# Mutating an antibody Fv against a DUF1659 protein

The target is a DUF1659 domain-containing protein from Oscillospiraceae: MDIEYLLKKSCISLEGQAFTTYGIAAVELRSRKTQFEITDVSLDKAFVSNLVKILNSSKIEICHFSEVVTDELNK

The starting antibody Fv is: VH: QVQLVQSGAEVKKPGASVKVSCKAFGYTFTDYPIHWVRQAPGQGLEWVGWINPQVGITNYAQKFQGRVTMTRDTSISTAYMELSRLRSDDTAVYYCARSFGLYLGFTIWGQGTMVTVSS VL: DIQMTQSPSSVSASVGDRVTIACRASESISNYLNWYQQRPGKAPQLLIYAASNLQSGVPSRFSGSGSGTDFTLTINSLQPEDFATYYCQQGYRHRLTFGGGTKLEIK

In silico complex, binder last:
Amino acid sequence: MDIEYLLKKSCISLEGQAFTTYGIAAVELRSRKTQFEITDVSLDKAFVSNLVKILNSSKIEICHFSEVVTDELNK
Amino acid sequence: QVQLVQSGAEVKKPGASVKVSCKAFGYTFTDYPIHWVRQAPGQGLEWVGWINPQVGITNYAQKFQGRVTMTRDTSISTAYMELSRLRSDDTAVYYCARSFGLYLGFTIWGQGTMVTVSS
Amino acid sequence: DIQMTQSPSSVSASVGDRVTIACRASESISNYLNWYQQRPGKAPQLLIYAASNLQSGVPSRFSGSGSGTDFTLTINSLQPEDFATYYCQQGYRHRLTFGGGTKLEIK
């Protein structure tokens, strides 16, 4: 399965106030269907963008997606 | 009603491990992060880490790396924190807390679990 | 990691007084600063999230302000139940940190 990882911008609403957060979606290339998504990884767009770059450049298999995210958060 | 209920007090010897549980009631467990925060007697609050219960990703404070493991069992809406190689300065009340998003504050707190480490 | 410095470490005040507690971050945290109250023997409770937003059920005499590195919590007409310790906490970086706390004592 060929996977592309994409930055996912989301809004969290609390008592009428909206806050931007960033996650990552794993998308199957041919179908363009989202296979798995980790929401609310970080408020830091640059950090999550770099994580997406690592996932794609290393061609991380979807079964390792959560592990790589956890490893990068803990560096 | 929305609440977090923690396991009972523990007394441990140095070098042992402790595993504290935190059971969620009254809401969808997997929708909200669970944080662990400790407080040594007479001291301030210290963040230990968080877990995303839906996917199981974790993030730990640097001082606990290699000694703490956070897990969850979604079938019983329960989060766990295990701390190994205990020493006397790990004596504290350990709280679990639910946040709204990772960064918007801890809205629900457990009652706390006293962990005493004594030789 | 971001260091959070609270001042003062303790304050004594009378019922009806205005009290201001300061919190300073070692680097900018935008407005991702939360305030907690902890009464003796109890778990902490969220008072204010994202610098200035009052949590549901918190009395209007509490207010928060600031952005970047400098934040304040104000209690406008101190009540006996406000005798507690107050903590700030940054939520900007993925490794969260608390301030050292401010103990508020009633004269």

Heavy- and light-chain residues carry the prefixes H: and L:, while target residues have none. Numbering runs sequentially along each chain rather than following an antibody scheme.

The site includes strand residues I12, L14, F19, T21 and I38, a loop from T39 to D44, and helical residues from S66 to N74. CDR-H3 meets the strands and loop, CDR-H2 lies against I38 and the helix, and the light chain touches all three regions.

Structures and binding outcomes alike are computed rather than measured. Each trial modifies the current lead, the best design so far.

## Trial 1

When you put Y to I at position L:32 and R to L at position L:95 into the binder, predicted affinity falls. L:I32 still lies against F19 and L43, as the tyrosine does. However, L:R95 rests on N74 and hydrogen-bonds to its backbone, whereas leucine has no side-chain donor and finds no stable contact. That loss is a plausible cause, though the paired mutations cannot be separated. Neither is kept.

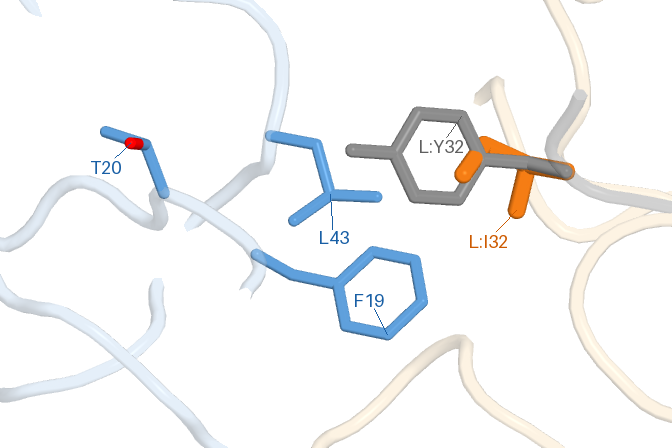
Y to I at position L:32 near F19, T20 and L43, with the old side chain gray, the new one orange and target residues blue. Here and below, any dashes link polar atoms that lie close in one sampled model; the discussion ignores those that don't recur across predictions.

## Trial 2

If G to V at position H:101 and Y to I at position L:92 are made, binding is expected to stay about the same. Valine settles against I12 and D40, which glycine only grazes, while L:92 gives up a faint contact with L43. Nearby, H:L102 reaches T21 but loses its backbone hydrogen bond to D40, and H:Y103 stops packing against S42 and L43. H:N59 gains hydrogen bonds to the helix. Gains and losses may cancel, and the current lead stands.

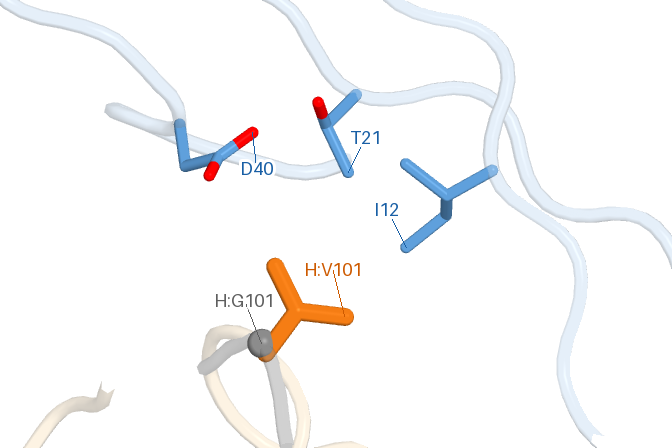
G to V at position H:101, beside I12, T21 and D40.

## Trial 3

Y to R at position H:103 is predicted to render the binder far less potent. Tyrosine lies against S42 and L43 and hydrogen-bonds to the V41 backbone. Arginine only brushes these residues, and H:W50 also loses L73. A flexible, charged chain seems a poor substitute for an aromatic ring beside nonpolar L43. The mutation is dropped.

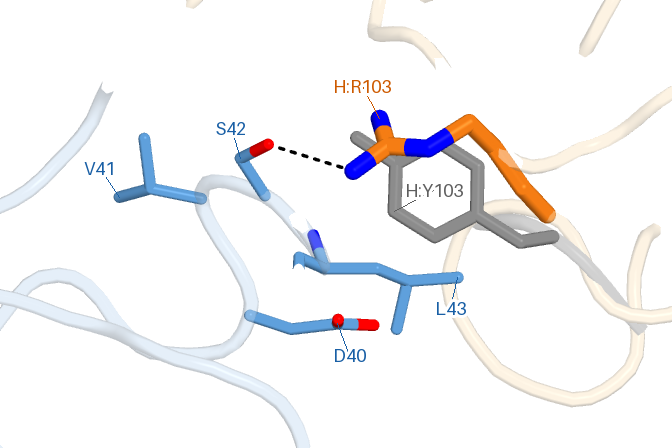
Y to R at position H:103, with D40, V41, S42 and L43.

## Trial 4

Carrying I to V at position H:57 and N to K at position L:31, the binder forms a stronger modelled interaction than the current lead. Valine keeps isoleucine's contacts with I38 and S66 and adds V69, while neighboring H:T58 gains a backbone hydrogen bond to T70. The smaller side chain may let CDR-H2 sit closer to the helix. L:K31 rests against F19, where asparagine has no lasting target contact. Either mutation could be responsible, and both are carried forward.

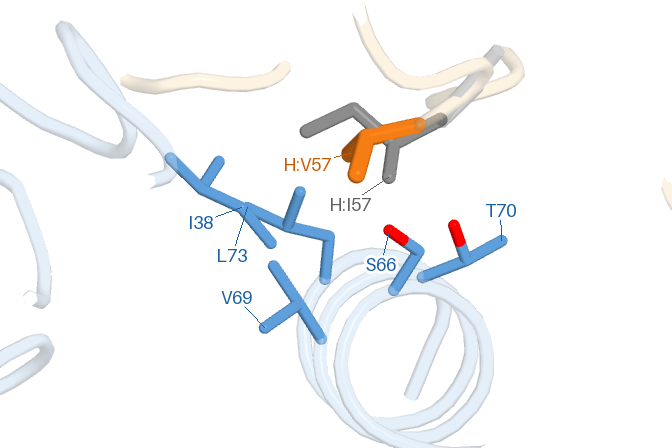
I to V at position H:57, among I38, S66, V69, T70 and L73.

## Trial 5

Introducing L to T at position H:102 and H to F at position L:94 lowers predicted affinity. Threonine keeps the backbone hydrogen bond to D40 and trades leucine's packing there for further hydrogen bonding. Phenylalanine still touches L73 but loses histidine's contact with F47 and, lacking ring nitrogens, its bond to the L73 backbone. H:N59 switches from packing against L73 to bonding with that backbone. Either mutation may carry the cost, and both are discarded.

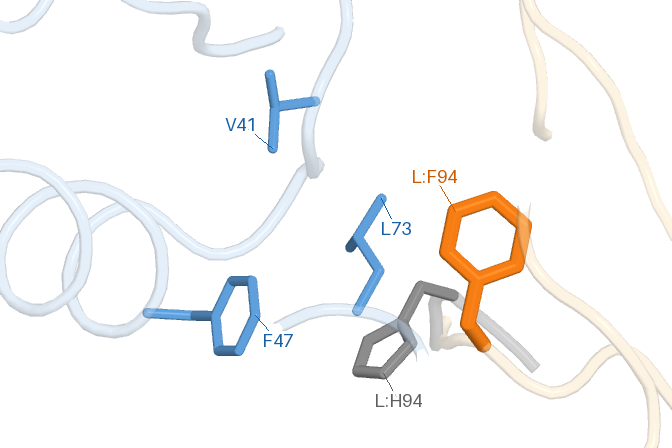
H to F at position L:94, near V41, F47 and L73.

## Trial 6

The variant with K to I at position L:31 is predicted to bind about as well. Lysine lies against F19, whereas the shorter isoleucine hardly reaches it. This suggests that neither that contact nor the positive charge is essential. The current lead retains L:K31.

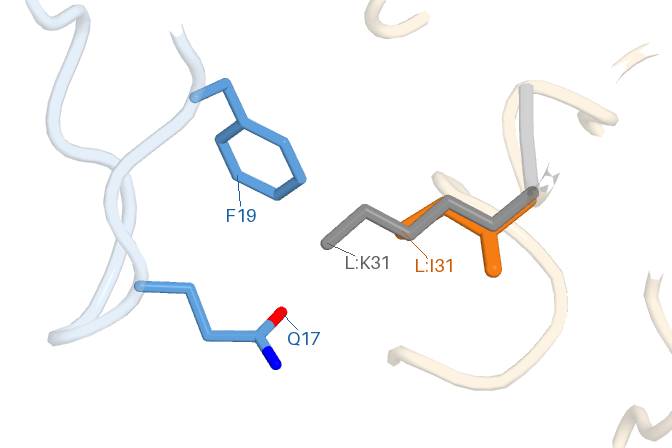
K to I at position L:31, beside Q17 and F19.

## Trial 7

When you put N to Y at position H:59 into the binder, computed affinity falls. Tyrosine keeps asparagine's contact with L73 and adds N74, but L:H94 loses both its packing and its hydrogen bond with L73. The bulky ring may gain its place at the light chain's expense. H:N59 stays.

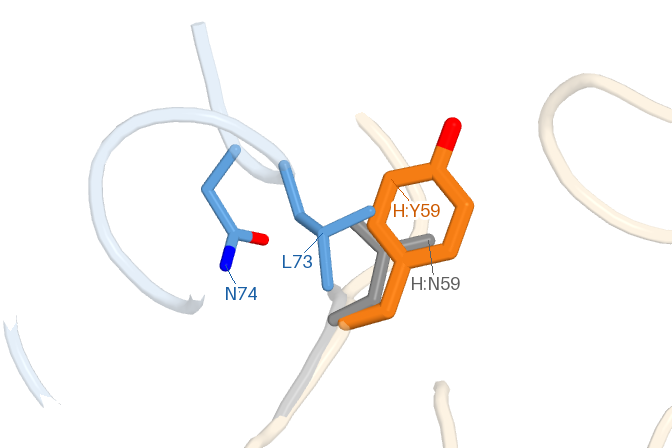
N to Y at position H:59, with L73 and N74.

## Trial 8

If L to D at position H:104 is made, binding is expected to be compromised. Aspartate retains leucine's contact with F19 and adds L14, while H:Y103 gains packing against V41 and L:K31 loses F19. Placing a carboxylate among hydrophobic side chains probably costs more in lost hydration than the new contacts repay. Leucine is kept.

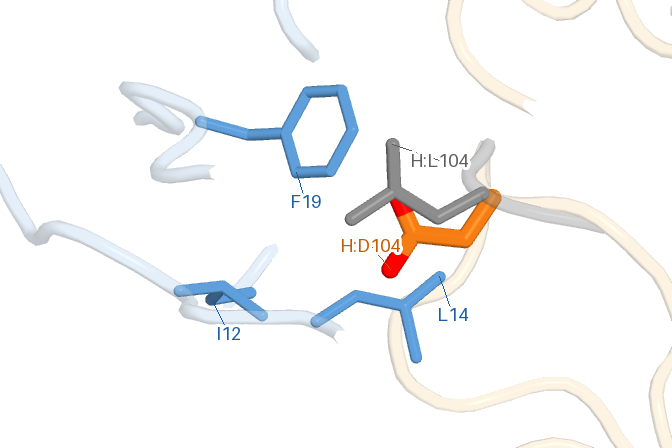
L to D at position H:104, near I12, L14 and F19.

## Trial 9

F to L at position H:100 leaves the binder about equally potent in the prediction. In the current lead phenylalanine rests on L14, and leucine does the same. A nonpolar side chain apparently suffices here without a ring. The mutation is not adopted.

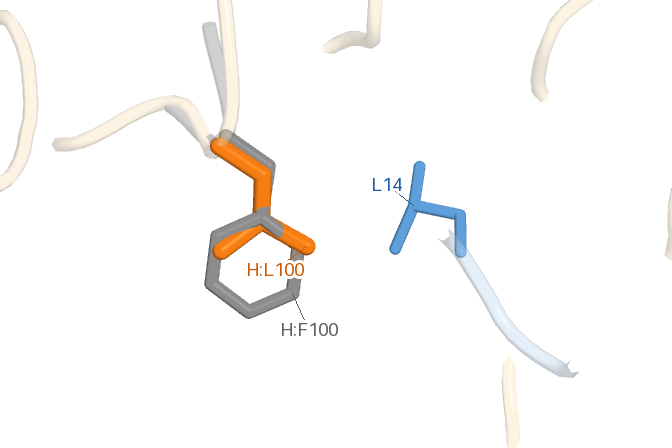
F to L at position H:100, beside L14.

## Trial 10

Carrying L to Y at position H:102 and N to Q at position L:53, the binder forms a weaker predicted interaction. Tyrosine touches D40 as leucine does, but the backbone hydrogen bond disappears. The longer glutamine likewise touches Q17 without asparagine's hydrogen bond. A new bond from L:R95 to the K75 backbone seems insufficient compensation. Either loss could matter, and neither mutation is kept.

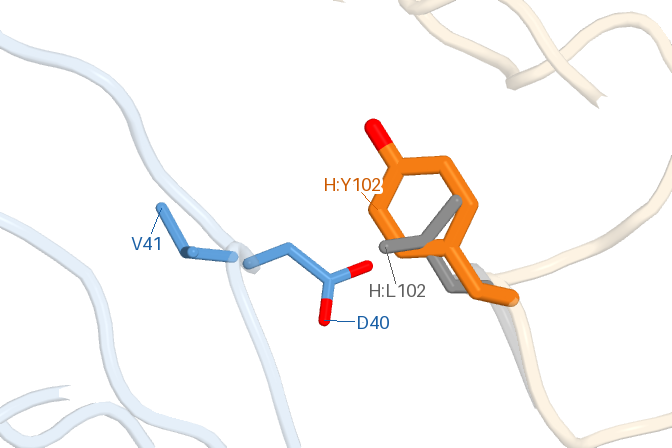
L to Y at position H:102, with D40 and V41.

## Trial 11

Introducing Y to F at position H:103 and S to D at position L:30 raises predicted affinity. In the current lead, tyrosine contacts S42 and L43. Phenylalanine keeps L43 and exchanges S42 for I12, F19 and T21, so removing the hydroxyl may let the ring settle onto the largely nonpolar strands. Neither residue at L:30 contacts the target consistently, although a longer-range charge effect cannot be excluded. Both mutations enter the current lead.

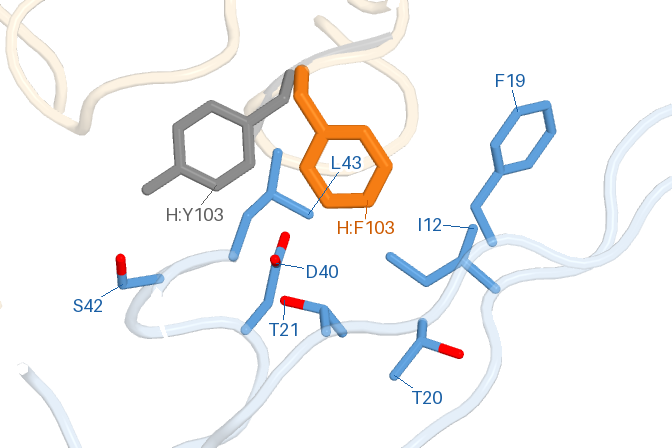
Y to F at position H:103, with neighbors including I12, F19, T21, S42 and L43.

## Trial 12

The variant with V to H at position H:57 is predicted to bind far worse. Valine fits against I38, S66 and V69, whereas histidine only skims them. H:T58 loses its backbone hydrogen bond to T70, and contacts shift as far away as the light chain. The larger, polar ring probably prevents CDR-H2 from seating against the helix. Valine remains.

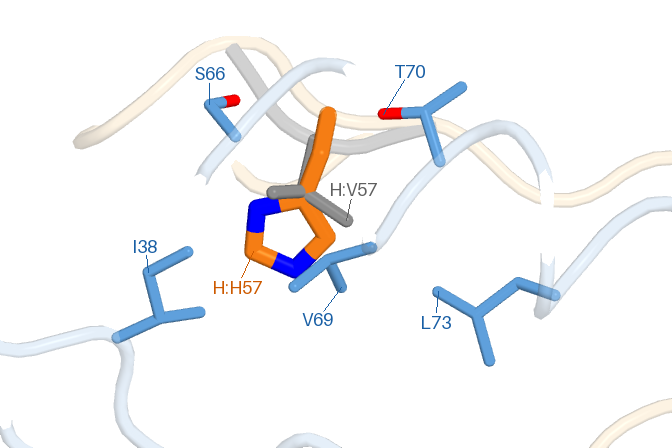
V to H at position H:57, among I38, S66, V69, T70 and L73.

## Trial 13

When you put T to P at position H:58 into the binder, modelled affinity falls sharply. Threonine's backbone hydrogen-bonds to T70 and N74. Proline keeps the N74 bond but merely rests against T70, while H:V57 loses I38 and V69 and H:W50 loses L73. Proline lacks an amide hydrogen and restricts the backbone, which likely explains the disruption despite new contacts elsewhere. Threonine is retained.

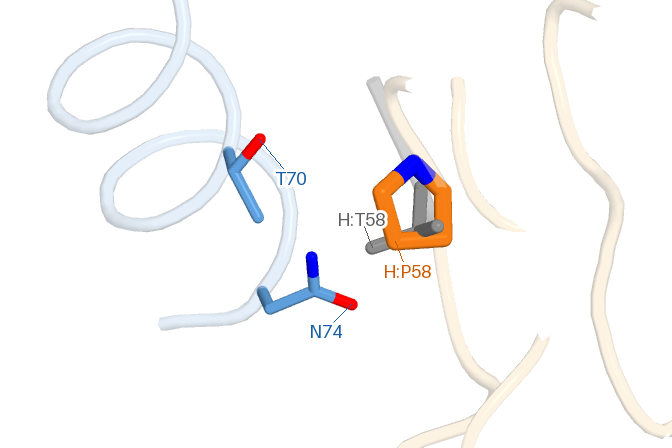
T to P at position H:58, beside T70 and N74.

## Trial 14

If A to L at position L:50 is made, binding is expected to be severely compromised. Alanine sits against F19, but leucine loses it and only grazes Q17. H:F103 also leaves I12, F19 and T21 and picks up S42. The space beside F19 appears too tight for leucine, so packing suffers in both chains. Alanine stays.

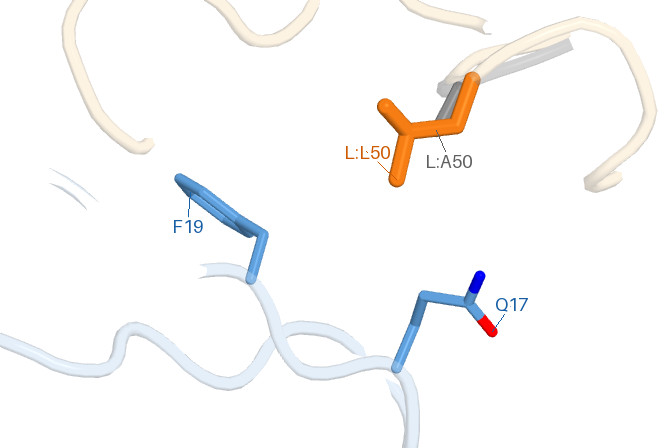
A to L at position L:50, near Q17 and F19.

## Trial 15

G to F at position H:101 is predicted to render the binder more potent. Glycine scarcely reaches I12 and D40, whereas phenylalanine lies against both and against T21. H:F103 gives up I12, and L:Y49 loses a hydrogen bond to E15. The ring probably fills vacant space. Valine in trial 2 does not reach T21, which may explain its lack of benefit, though its partner mutation and different background cloud the comparison. H:F101 is kept.

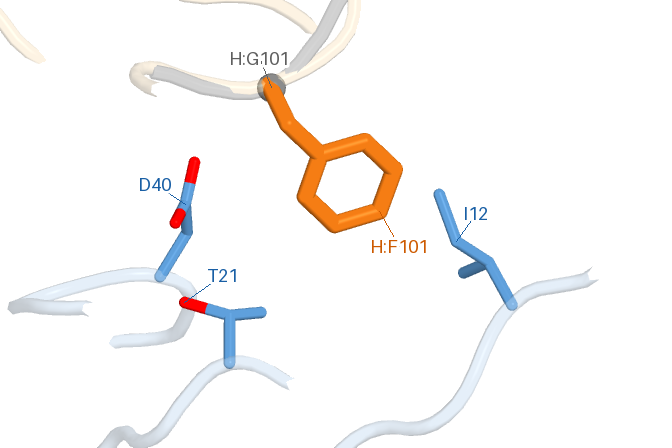
G to F at position H:101, with I12, T21 and D40.

## The final design

The best design comes from trial 15 and is predicted to bind far better than the start. It carries H:V57, H:F101, H:F103, L:D30 and L:K31.

Its sequence is: VH: QVQLVQSGAEVKKPGASVKVSCKAFGYTFTDYPIHWVRQAPGQGLEWVGWINPQVGVTNYAQKFQGRVTMTRDTSISTAYMELSRLRSDDTAVYYCARSFFLFLGFTIWGQGTMVTVSS VL: DIQMTQSPSSVSASVGDRVTIACRASESIDKYLNWYQQRPGKAPQLLIYAASNLQSGVPSRFSGSGSGTDFTLTINSLQPEDFATYYCQQGYRHRLTFGGGTKLEIK

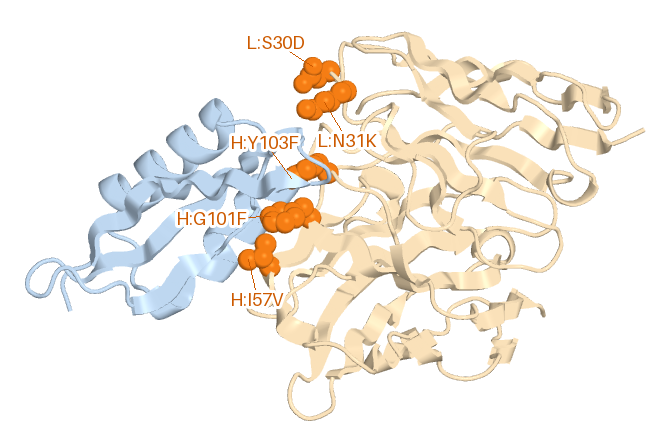
The final complex, with the target pale blue, the binder pale orange and side chains that differ from the start as orange spheres.

## What this target wants

On the strands around I12, F19 and T21, the predictions favor hydrophobic packing: phenylalanine at H:101 and H:103, leucine at H:104 and a small alanine at L:50. Positions H:100 and L:31 tolerate the aliphatic replacements tried.

Along the helix, they favor a compact aliphatic residue at H:57, a backbone free to hydrogen-bond at H:58 and a modest amide at H:59. Paired mutations suggest, less firmly, preserving L:Y32 and the hydrogen bonds from H:L102 to D40, L:N53 to Q17, L:H94 to L73 and L:R95 to N74.

The predictions disfavor charge at H:103 or H:104, proline at H:58, and extra bulk at H:57, H:59 or L:50.